Reshaping an antibody against a Blastopirellula immunity protein

An aspartate on a loop, with several antibody residues gathered around it, marks our site on immunity protein 8 of a polymorphic toxin system from Blastopirellula marina. The binder is an antibody Fv. Every structure here, and every verdict on whether an edit helps or harms binding, comes from computation rather than experiment.

The target sequence: MQIEVKESCPNDFLNWDEFAQQPPPDPYDAYGWFHITVGEVGQEAGNDFQVCVATPTAFGRLKALGTIPGILVDWFDAATVRQAIETKVASTKTNTWHQAVDQLRTYMLWEYEGMAGN

The starting design: VH: EVQLVESGGGLVQPGGSLRLSCSASGFNLFIYQMHWVRQVPGKGLVWISFTSVSWGSTAYADSVRGRFIISRDNAKNTLYLEMNNLRGEDTAVYYCARFGKLTLDWGQGTLVTVSS VL: DIQLTQSPDSLAVSLGERATINCKSSQSLDDSDKGNDYLNWYQQRPGQPPRLLIHWKSGRASGVPDRFSGSGFGTDFTLTITSLQAEDVAIYYCQQVSSSTFTFGQGTKLEIK

Folding the sequences together gives this model.
Amino acid sequence: MQIEVKESCPNDFLNWDEFAQQPPPDPYDAYGWFHITVGEVGQEAGNDFQVCVATPTAFGRLKALGTIPGILVDWFDAATVRQAIETKVASTKTNTWHQAVDQLRTYMLWEYEGMAGN
Amino acid sequence: EVQLVESGGGLVQPGGSLRLSCSASGFNLFIYQMHWVRQVPGKGLVWISFTSVSWGSTAYADSVRGRFIISRDNAKNTLYLEMNNLRGEDTAVYYCARFGKLTLDWGQGTLVTVSS
Amino acid sequence: DIQLTQSPDSLAVSLGERATINCKSSQSLDDSDKGNDYLNWYQQRPGQPPRLLIHWKSGRASGVPDRFSGSGFGTDFTLTITSLQAEDVAIYYCQQVSSSTFTFGQGTKLEIK
């Protein structure tokens, strides 16, 4: 089974282009949260996740906020961050969607996580 | 489930101050850009402020800039709007909203009335 | 700033009939690279907060009946309600999400004739 990012957006900006035009003050010391839709290749359906991407230098700040990054990058610009997300998601290798979600949840927040009903 | 509950509204005299709270549940407030939108009774929706998650900026509508302060307390999962030097035109229902996927998820609103 | 103008300001429509609400933007909301039009529709019933009705990307939001549809592109957008029901009495707002400063249309009040 192959999965892919169907759609993505920075939480702090309207889109990736706005992020690209408003880079962090220090691209070696930044973090951000990103909304992504992940689904099976060839299907339109997908599930929504939140992922934290950070430089290693931001780890202490994220820990103080009660979280850790799901994806590390050495340089925090829009192209690098987007590619890192897409590459890591696409590297998932499982037989079923449920197994894929289990792997994704090791480094991302699934939008159904902690909700009523399960 | 995602819920936003505003509180702290009430009657205040012109020139007074008030602090609104928005308690979030079902999600971590600190990972989302958060907004305040107000609605004068019988009128339309008017955006007033947002705050970013990380290095982005806060922003304010011109009508409230310099008088209102948006902030968040991540430990309490709560968004705030400190309103100073209130005017009659600030009378409205104030909504807290979570921004995601280029849309807003709304709270129930809290009424602020500025009257002598 | 992107201005959104709705028309009409109010309308009254008989139960079971079609209602049409227009939203015109002062600037194109089209993403020419991706073919998206960054406009949302919200419904606000009396005494309730707004709720998302039509998402700019995926269309009808969860739990929204299929009698609601959004159409249009660029600067001209339309919300259509077929087979009007009593529960559709509300104020309808368009919202642009094409720029960092969000704006709403002034609202269109829908009533039963």

Numbering runs sequentially along each chain. The aspartate is target D12, held by heavy-chain Q33, V53 and S54. Each design is compared with the parent, the best so far, and its edits are kept only if it ranks higher.

What happens with heavy-chain Y32S/S52D, when Y32 rests against target Q50 and S52 grazes target D12? Predicted affinity falls sharply. No reliable bound arrangement emerges, so we have no new contacts to read. A carboxylate beside D12 may be repelled, though the lost aromatic ring could also matter.

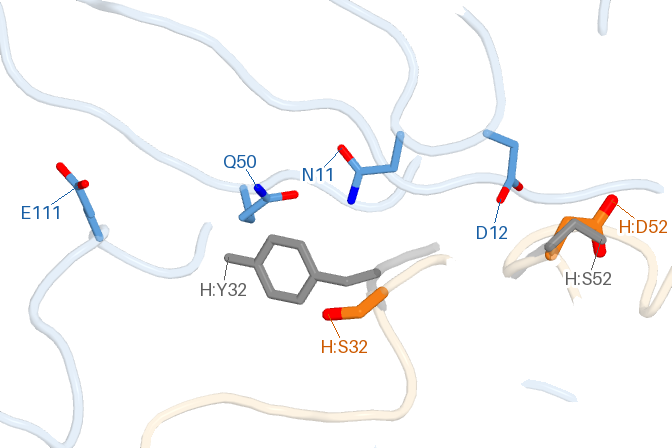
Heavy-chain Y32S/S52D near target N11, D12, Q50 and E111, with old side chains gray, new ones orange and target residues blue. Dashes in these pictures mark polar contacts in a single prediction; a bond that most other predictions lack is treated as absent in the text.

How about light-chain W56N/K57R, at two CDR-L2 residues that only brush target E7? Predicted binding is essentially unchanged. Neither replacement keeps a lasting contact, which suggests that this edge of the interface contributes little.

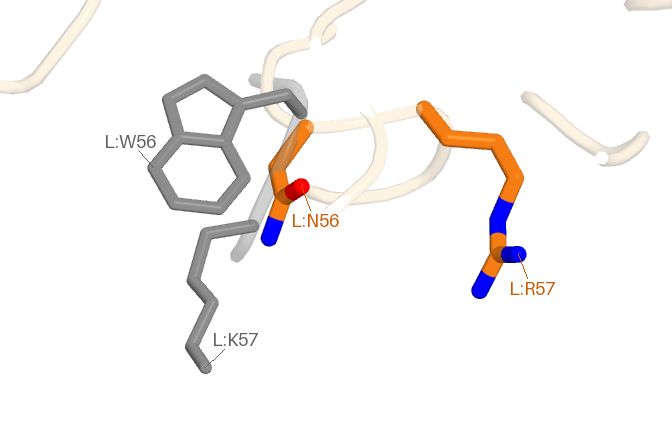
Light-chain W56N/K57R, with the old binder laid onto the new pose and no target residue near enough to draw.

Suppose we pair heavy-chain S52N with light-chain K57Y, where the old residues skim target D12 and E7 respectively? The design ranks lower. N52 settles against D12 and Y57 stays marginal, but heavy-chain W55 loses its hydrogen bond to the target Q22 backbone and its contact with P23. The cost may lie in unsettling that tryptophan.

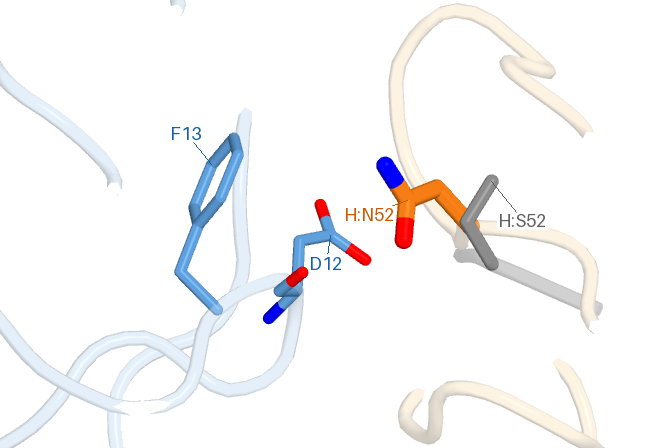
Heavy-chain S52N beside target D12 and F13.

What does heavy-chain Y32H/S54F do? Y32 leans on target Q50, while S54 hydrogen-bonds to target D12 through both backbone and side chain, and bonds to and rests against target Y31. Predicted binding is reduced. H32 only grazes N11 and D12. F54 keeps the backbone bond and reaches target F13, F19, G32 and F34, but the other serine bonds go, as does the bond from heavy-chain W55 to Q22. Added bulk apparently fails to repay the lost contacts.

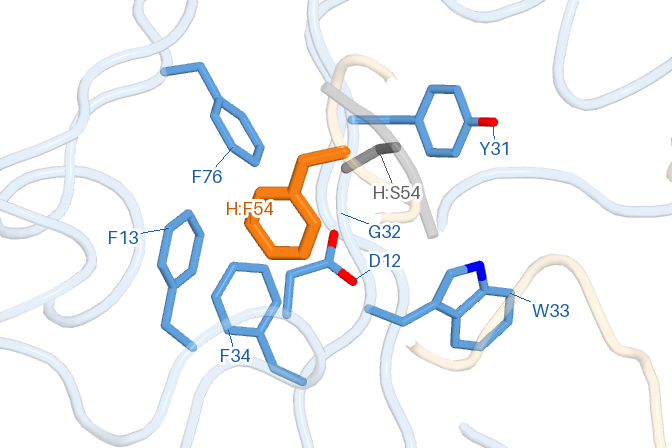
Heavy-chain S54F among target D12, F13, Y31, G32 and F34.

And heavy-chain N28T/Y32N, replacing a faint contact with target L109 and the ring against target Q50? This pair is computed to be unfavorable. T28 makes no lasting contact, N32 hydrogen-bonds to target H35, and the antibody repositions. Heavy-chain R98 gains a salt bridge to target E111, while heavy-chain F30 leaves target W33 and T67 for L65. The new polar links seem a poor exchange for the original fit.

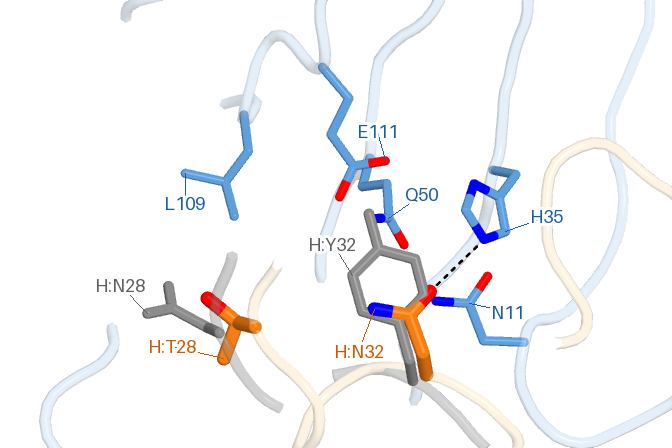
Heavy-chain N28T/Y32N with target N11, H35, Q50, L109 and E111.

Now, how does heavy-chain S52D/V53W fare, given that S52 brushes target D12 and V53 lies against it with a backbone hydrogen bond? It ranks far lower, and no dependable pose is found. Both designs carrying D52 have ended this way, which points to charge repulsion, although the large tryptophan may add crowding.

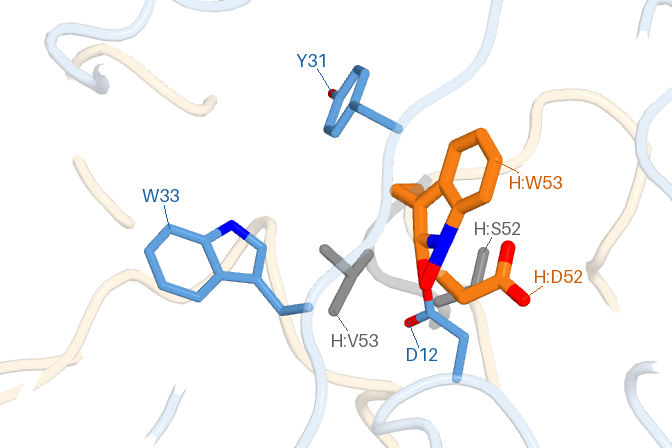
Heavy-chain S52D/V53W near target D12, Y31 and W33.

What follows from heavy-chain S54I/F99N, where S54 bonds to target D12 and Y31, and F99 lightly meets target L14? Predicted affinity falls. N99 has no stable partner. I54 keeps the backbone bond to D12 and nestles against target F13, G32 and F34, but the binder moves: heavy-chain W55 loses F13, and heavy-chain Q33 loses its bond to D12. A bulkier residue at 54 may displace its neighbours.

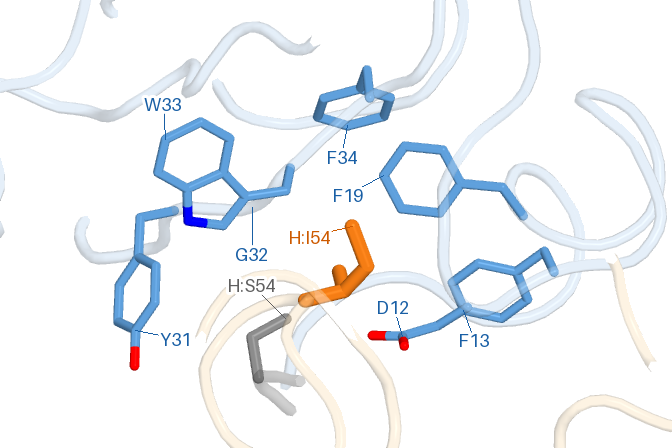
Heavy-chain S54I among target D12, F13, F19, G32 and F34.

What about heavy-chain I31L/S54D? I31 lies against target W33 and Q50 and bonds to N11 through its backbone, and S54 again bridges target D12 and Y31. The combination is predicted to be damaging. L31 preserves the isoleucine's contacts, whereas D54 loses the bond to Y31 and puts negative charge beside D12. The antibody shifts, and heavy-chain W55 lets go of target Q22 and P25. The aspartate is the likelier cause.

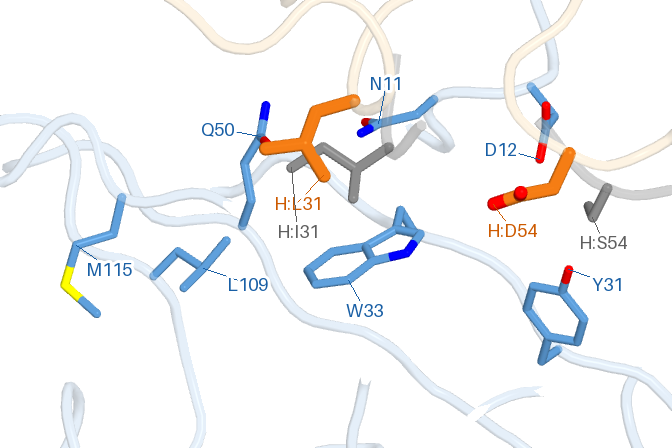
Heavy-chain I31L/S54D with target N11, D12, Y31, W33 and Q50.

Where does heavy-chain V53N with light-chain S100T leave us, when V53 holds target D12 and S100 skims target L14 and E18? The edits are predicted to be tolerated, with no clear gain. N53 gives up the valine's packing but retains the backbone bond, and T100 rests on L14. That bond may matter more than the valine side chain.

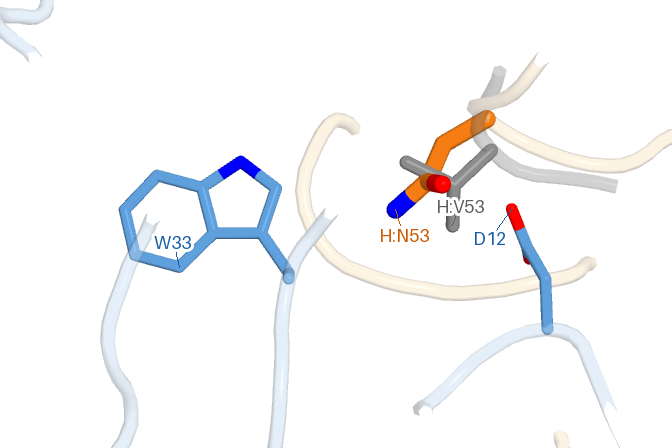
Heavy-chain V53N beside target D12 and W33.

Consider heavy-chain Y32D/W55L. Y32 touches target Q50, and W55 lies among target F13, F19, P23, P24, P25 and F76 while bonding to the Q22 backbone. What would you expect? Predicted binding is reduced. D32 hydrogen-bonds to target N11, H35 and Q50, but L55 makes no persistent contact. Leucine probably lacks the reach and flat face to cover these prolines and phenylalanines, and its side chain cannot donate a hydrogen bond.

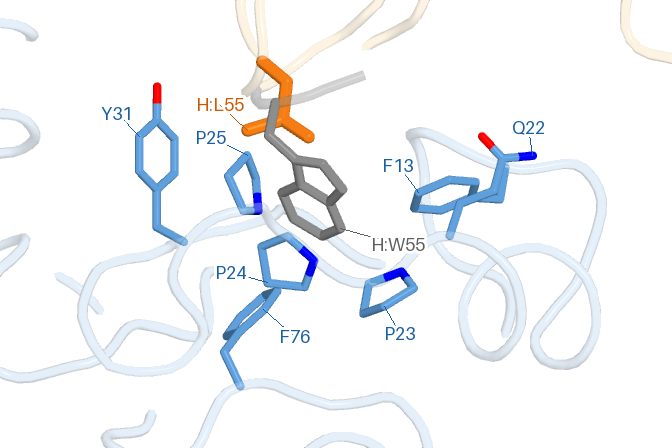
Heavy-chain W55L facing target F13, Q22, P23, P24, P25 and F76.

What comes of heavy-chain Y32F with light-chain K34D, where Y32 meets target Q50 and K34 has no regular partner? The design ranks level with the parent. F32 still rests on Q50, and D34 remains unengaged. The ring seems sufficient here without its hydroxyl.

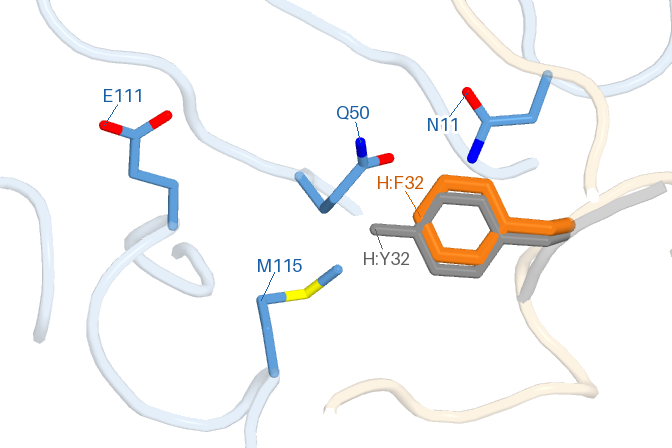
Heavy-chain Y32F near target N11, Q50 and E111.

How does heavy-chain S52R with light-chain D31W compare, given that S52 grazes target D12 and D31 makes no lasting contact? Predicted affinity rises, and this design becomes the parent. R52 lies along target D12 and F13, hydrogen-bonds to the D12 backbone and to Q22, and forms a salt bridge with E18. Light-chain W31 covers target L14, N15, D17 and E18. Heavy-chain S54 gives up its side-chain bond to D12. A long cation and a broad ring plausibly suit this acidic, partly nonpolar surface, though we cannot divide the credit.

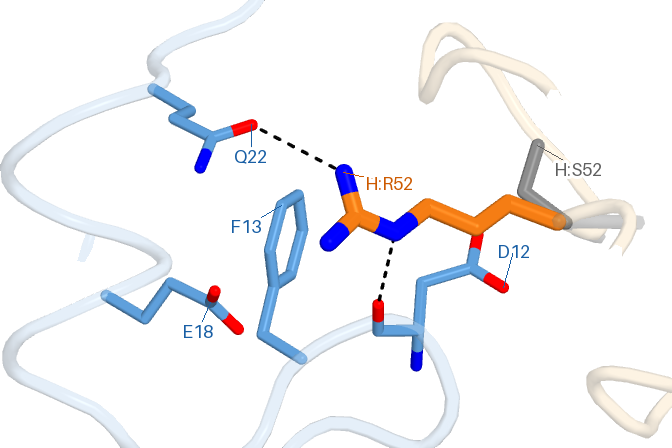
Heavy-chain S52R with target D12, F13, E18 and Q22.

On this parent, what does heavy-chain Y32H/S54R bring? Y32 lies against target Q50, and S54 bonds to target D12 and the Y31 backbone. The design ranks far lower. H32 only skims N11 and Q50. R54 keeps the backbone bond to D12 and meets F13 but loses Y31, while heavy-chain W55 loses target Q22 and P23. Position 54 seems to need a small neutral residue, even with an acid nearby.

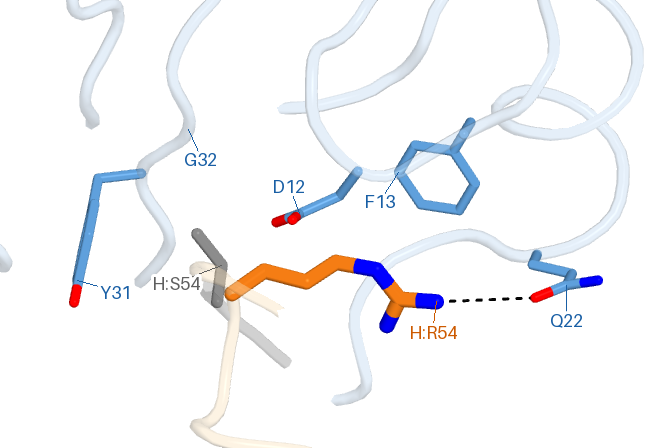
Heavy-chain S54R among target D12, F13, Q22, Y31 and G32.

What if we make heavy-chain R52M and light-chain W31S, where R52 links target D12, F13, E18 and Q22, and W31 spans target L14, N15, D17 and E18? The result is computed to be unfavorable. M52 still lies against D12 and F13 but forms none of arginine's polar bonds, and S31 loses hold of the target. Heavy-chain S54 regains its side-chain bond to D12, while W55 loses its bond to Q22. The arginine's charged tip, the tryptophan's surface, or both are probably missed.

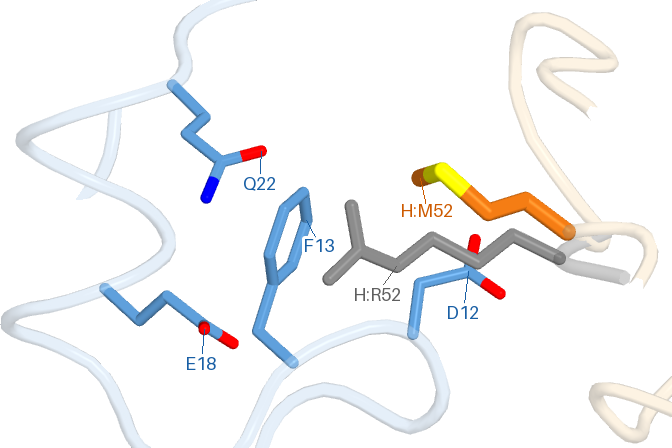
Heavy-chain R52M with target D12, F13, E18 and Q22.

How do heavy-chain W55Y and light-chain S98T perform, with W55 in the target's proline and phenylalanine patch and S98 brushing target L14? Predicted affinity falls. Y55 keeps F13, the prolines and the bond to Q22, but no longer reaches F19 or F76, and T98 has no stable contact. As with leucine, a smaller side chain appears to leave the patch underfilled.

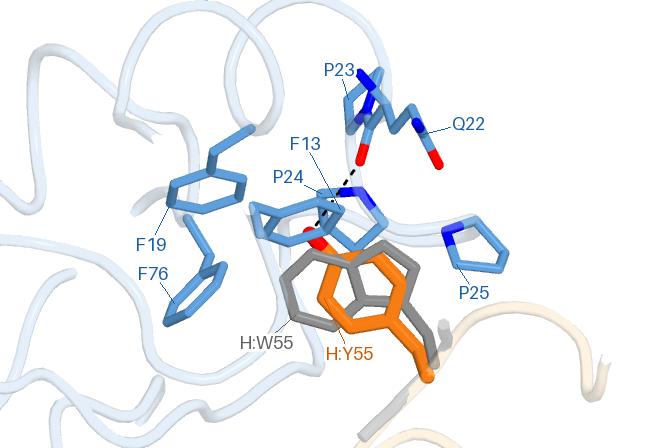
Heavy-chain W55Y among target F13, F19, Q22, P23, P24, P25 and F76.

What about heavy-chain G100H/K101R in CDR-H3? G100 has no regular partner, while K101 lies against target H35 and forms a salt bridge with D48. Predicted binding is improved, and both edits pass into the new parent. H100 hydrogen-bonds to target E111, and so now does heavy-chain Y32. R101 keeps the lysine's contacts and adds a hydrogen bond to H35. Extra donors likely suit this polar, acidic region, though neither edit is tested alone.

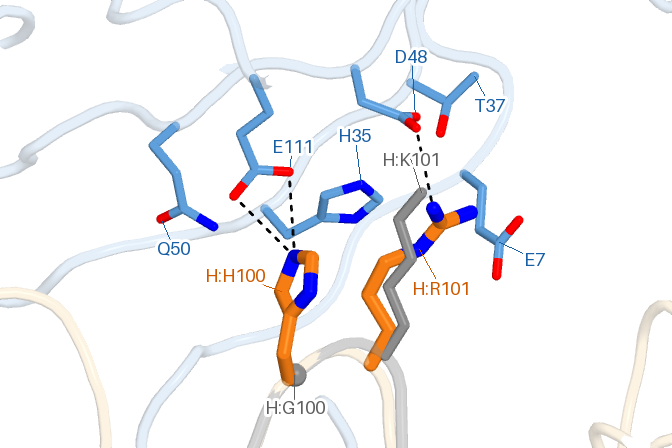
Heavy-chain G100H/K101R near target H35, D48, Q50 and E111.

With heavy-chain Y32 now touching target Q50 and bonding to E111, and light-chain K57 grazing target E7, what does heavy-chain Y32F with light-chain K57A do? Predicted binding is about the same, so the parent stays. F32 loses the E111 bond but rests on N11 and Q50, and A57 has no lasting contact. Elsewhere, light-chain Y38 and S100 gain hydrogen bonds to target N15 and E18. These may offset the loss, or the hydroxyl may simply matter little.

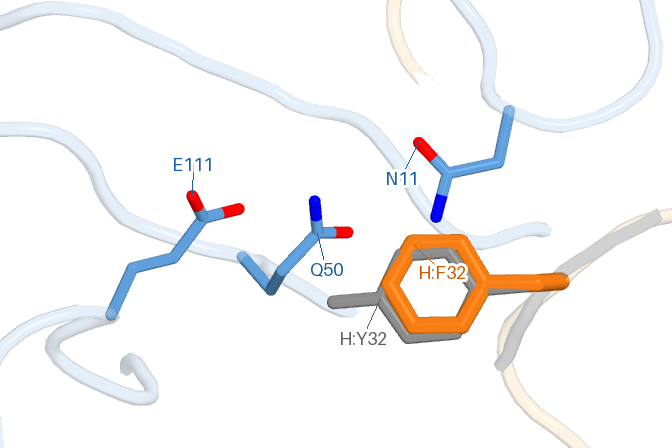
Heavy-chain Y32F beside target N11, Q50 and E111.

The best design overall carries heavy-chain S52R/G100H/K101R and light-chain D31W. It ranks far above the start, and its interface is predicted with confidence.

The final design: VH: EVQLVESGGGLVQPGGSLRLSCSASGFNLFIYQMHWVRQVPGKGLVWISFTRVSWGSTAYADSVRGRFIISRDNAKNTLYLEMNNLRGEDTAVYYCARFHRLTLDWGQGTLVTVSS VL: DIQLTQSPDSLAVSLGERATINCKSSQSLDWSDKGNDYLNWYQQRPGQPPRLLIHWKSGRASGVPDRFSGSGFGTDFTLTITSLQAEDVAIYYCQQVSSSTFTFGQGTKLEIK

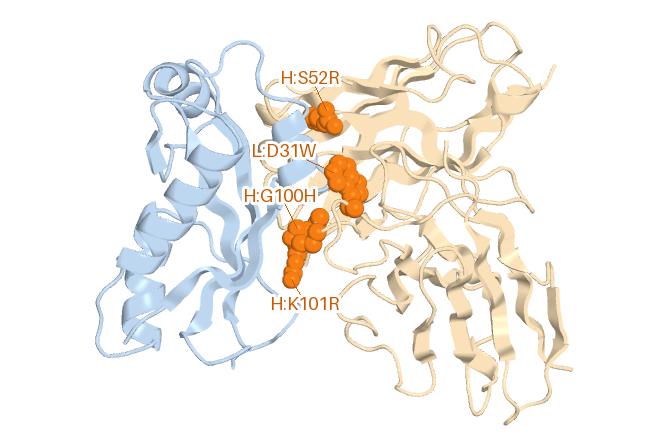
The final complex, with the target pale blue, the binder pale orange and side chains that differ from the start as orange spheres.

So what does this target want? Around target D12, the predictions favor the backbone hydrogen bonds of heavy-chain 53 and 54, a small serine at 54, and arginine at 52 reaching target E18 and Q22. They favor tryptophan at heavy-chain 55, filling the proline and phenylalanine patch, and a tryptophan at light-chain 31 over target L14, N15, D17 and E18. On the other flank, they favor keeping heavy-chain F30 and I31 against target W33, tyrosine or phenylalanine at heavy-chain 32 against Q50, and histidine and arginine at heavy-chain 100 and 101 for target E111, H35 and D48. Light-chain 34, 56 and 57 appear permissive.

The predictions disfavor acids next to target D12, bulk at heavy-chain 54, smaller side chains at heavy-chain 55, and small or polar substitutes for the ring at heavy-chain 32. Because the edits come in pairs, each preference is an inference, but the pattern favors adding contacts where the old residue does little while leaving heavy-chain W55 firmly seated.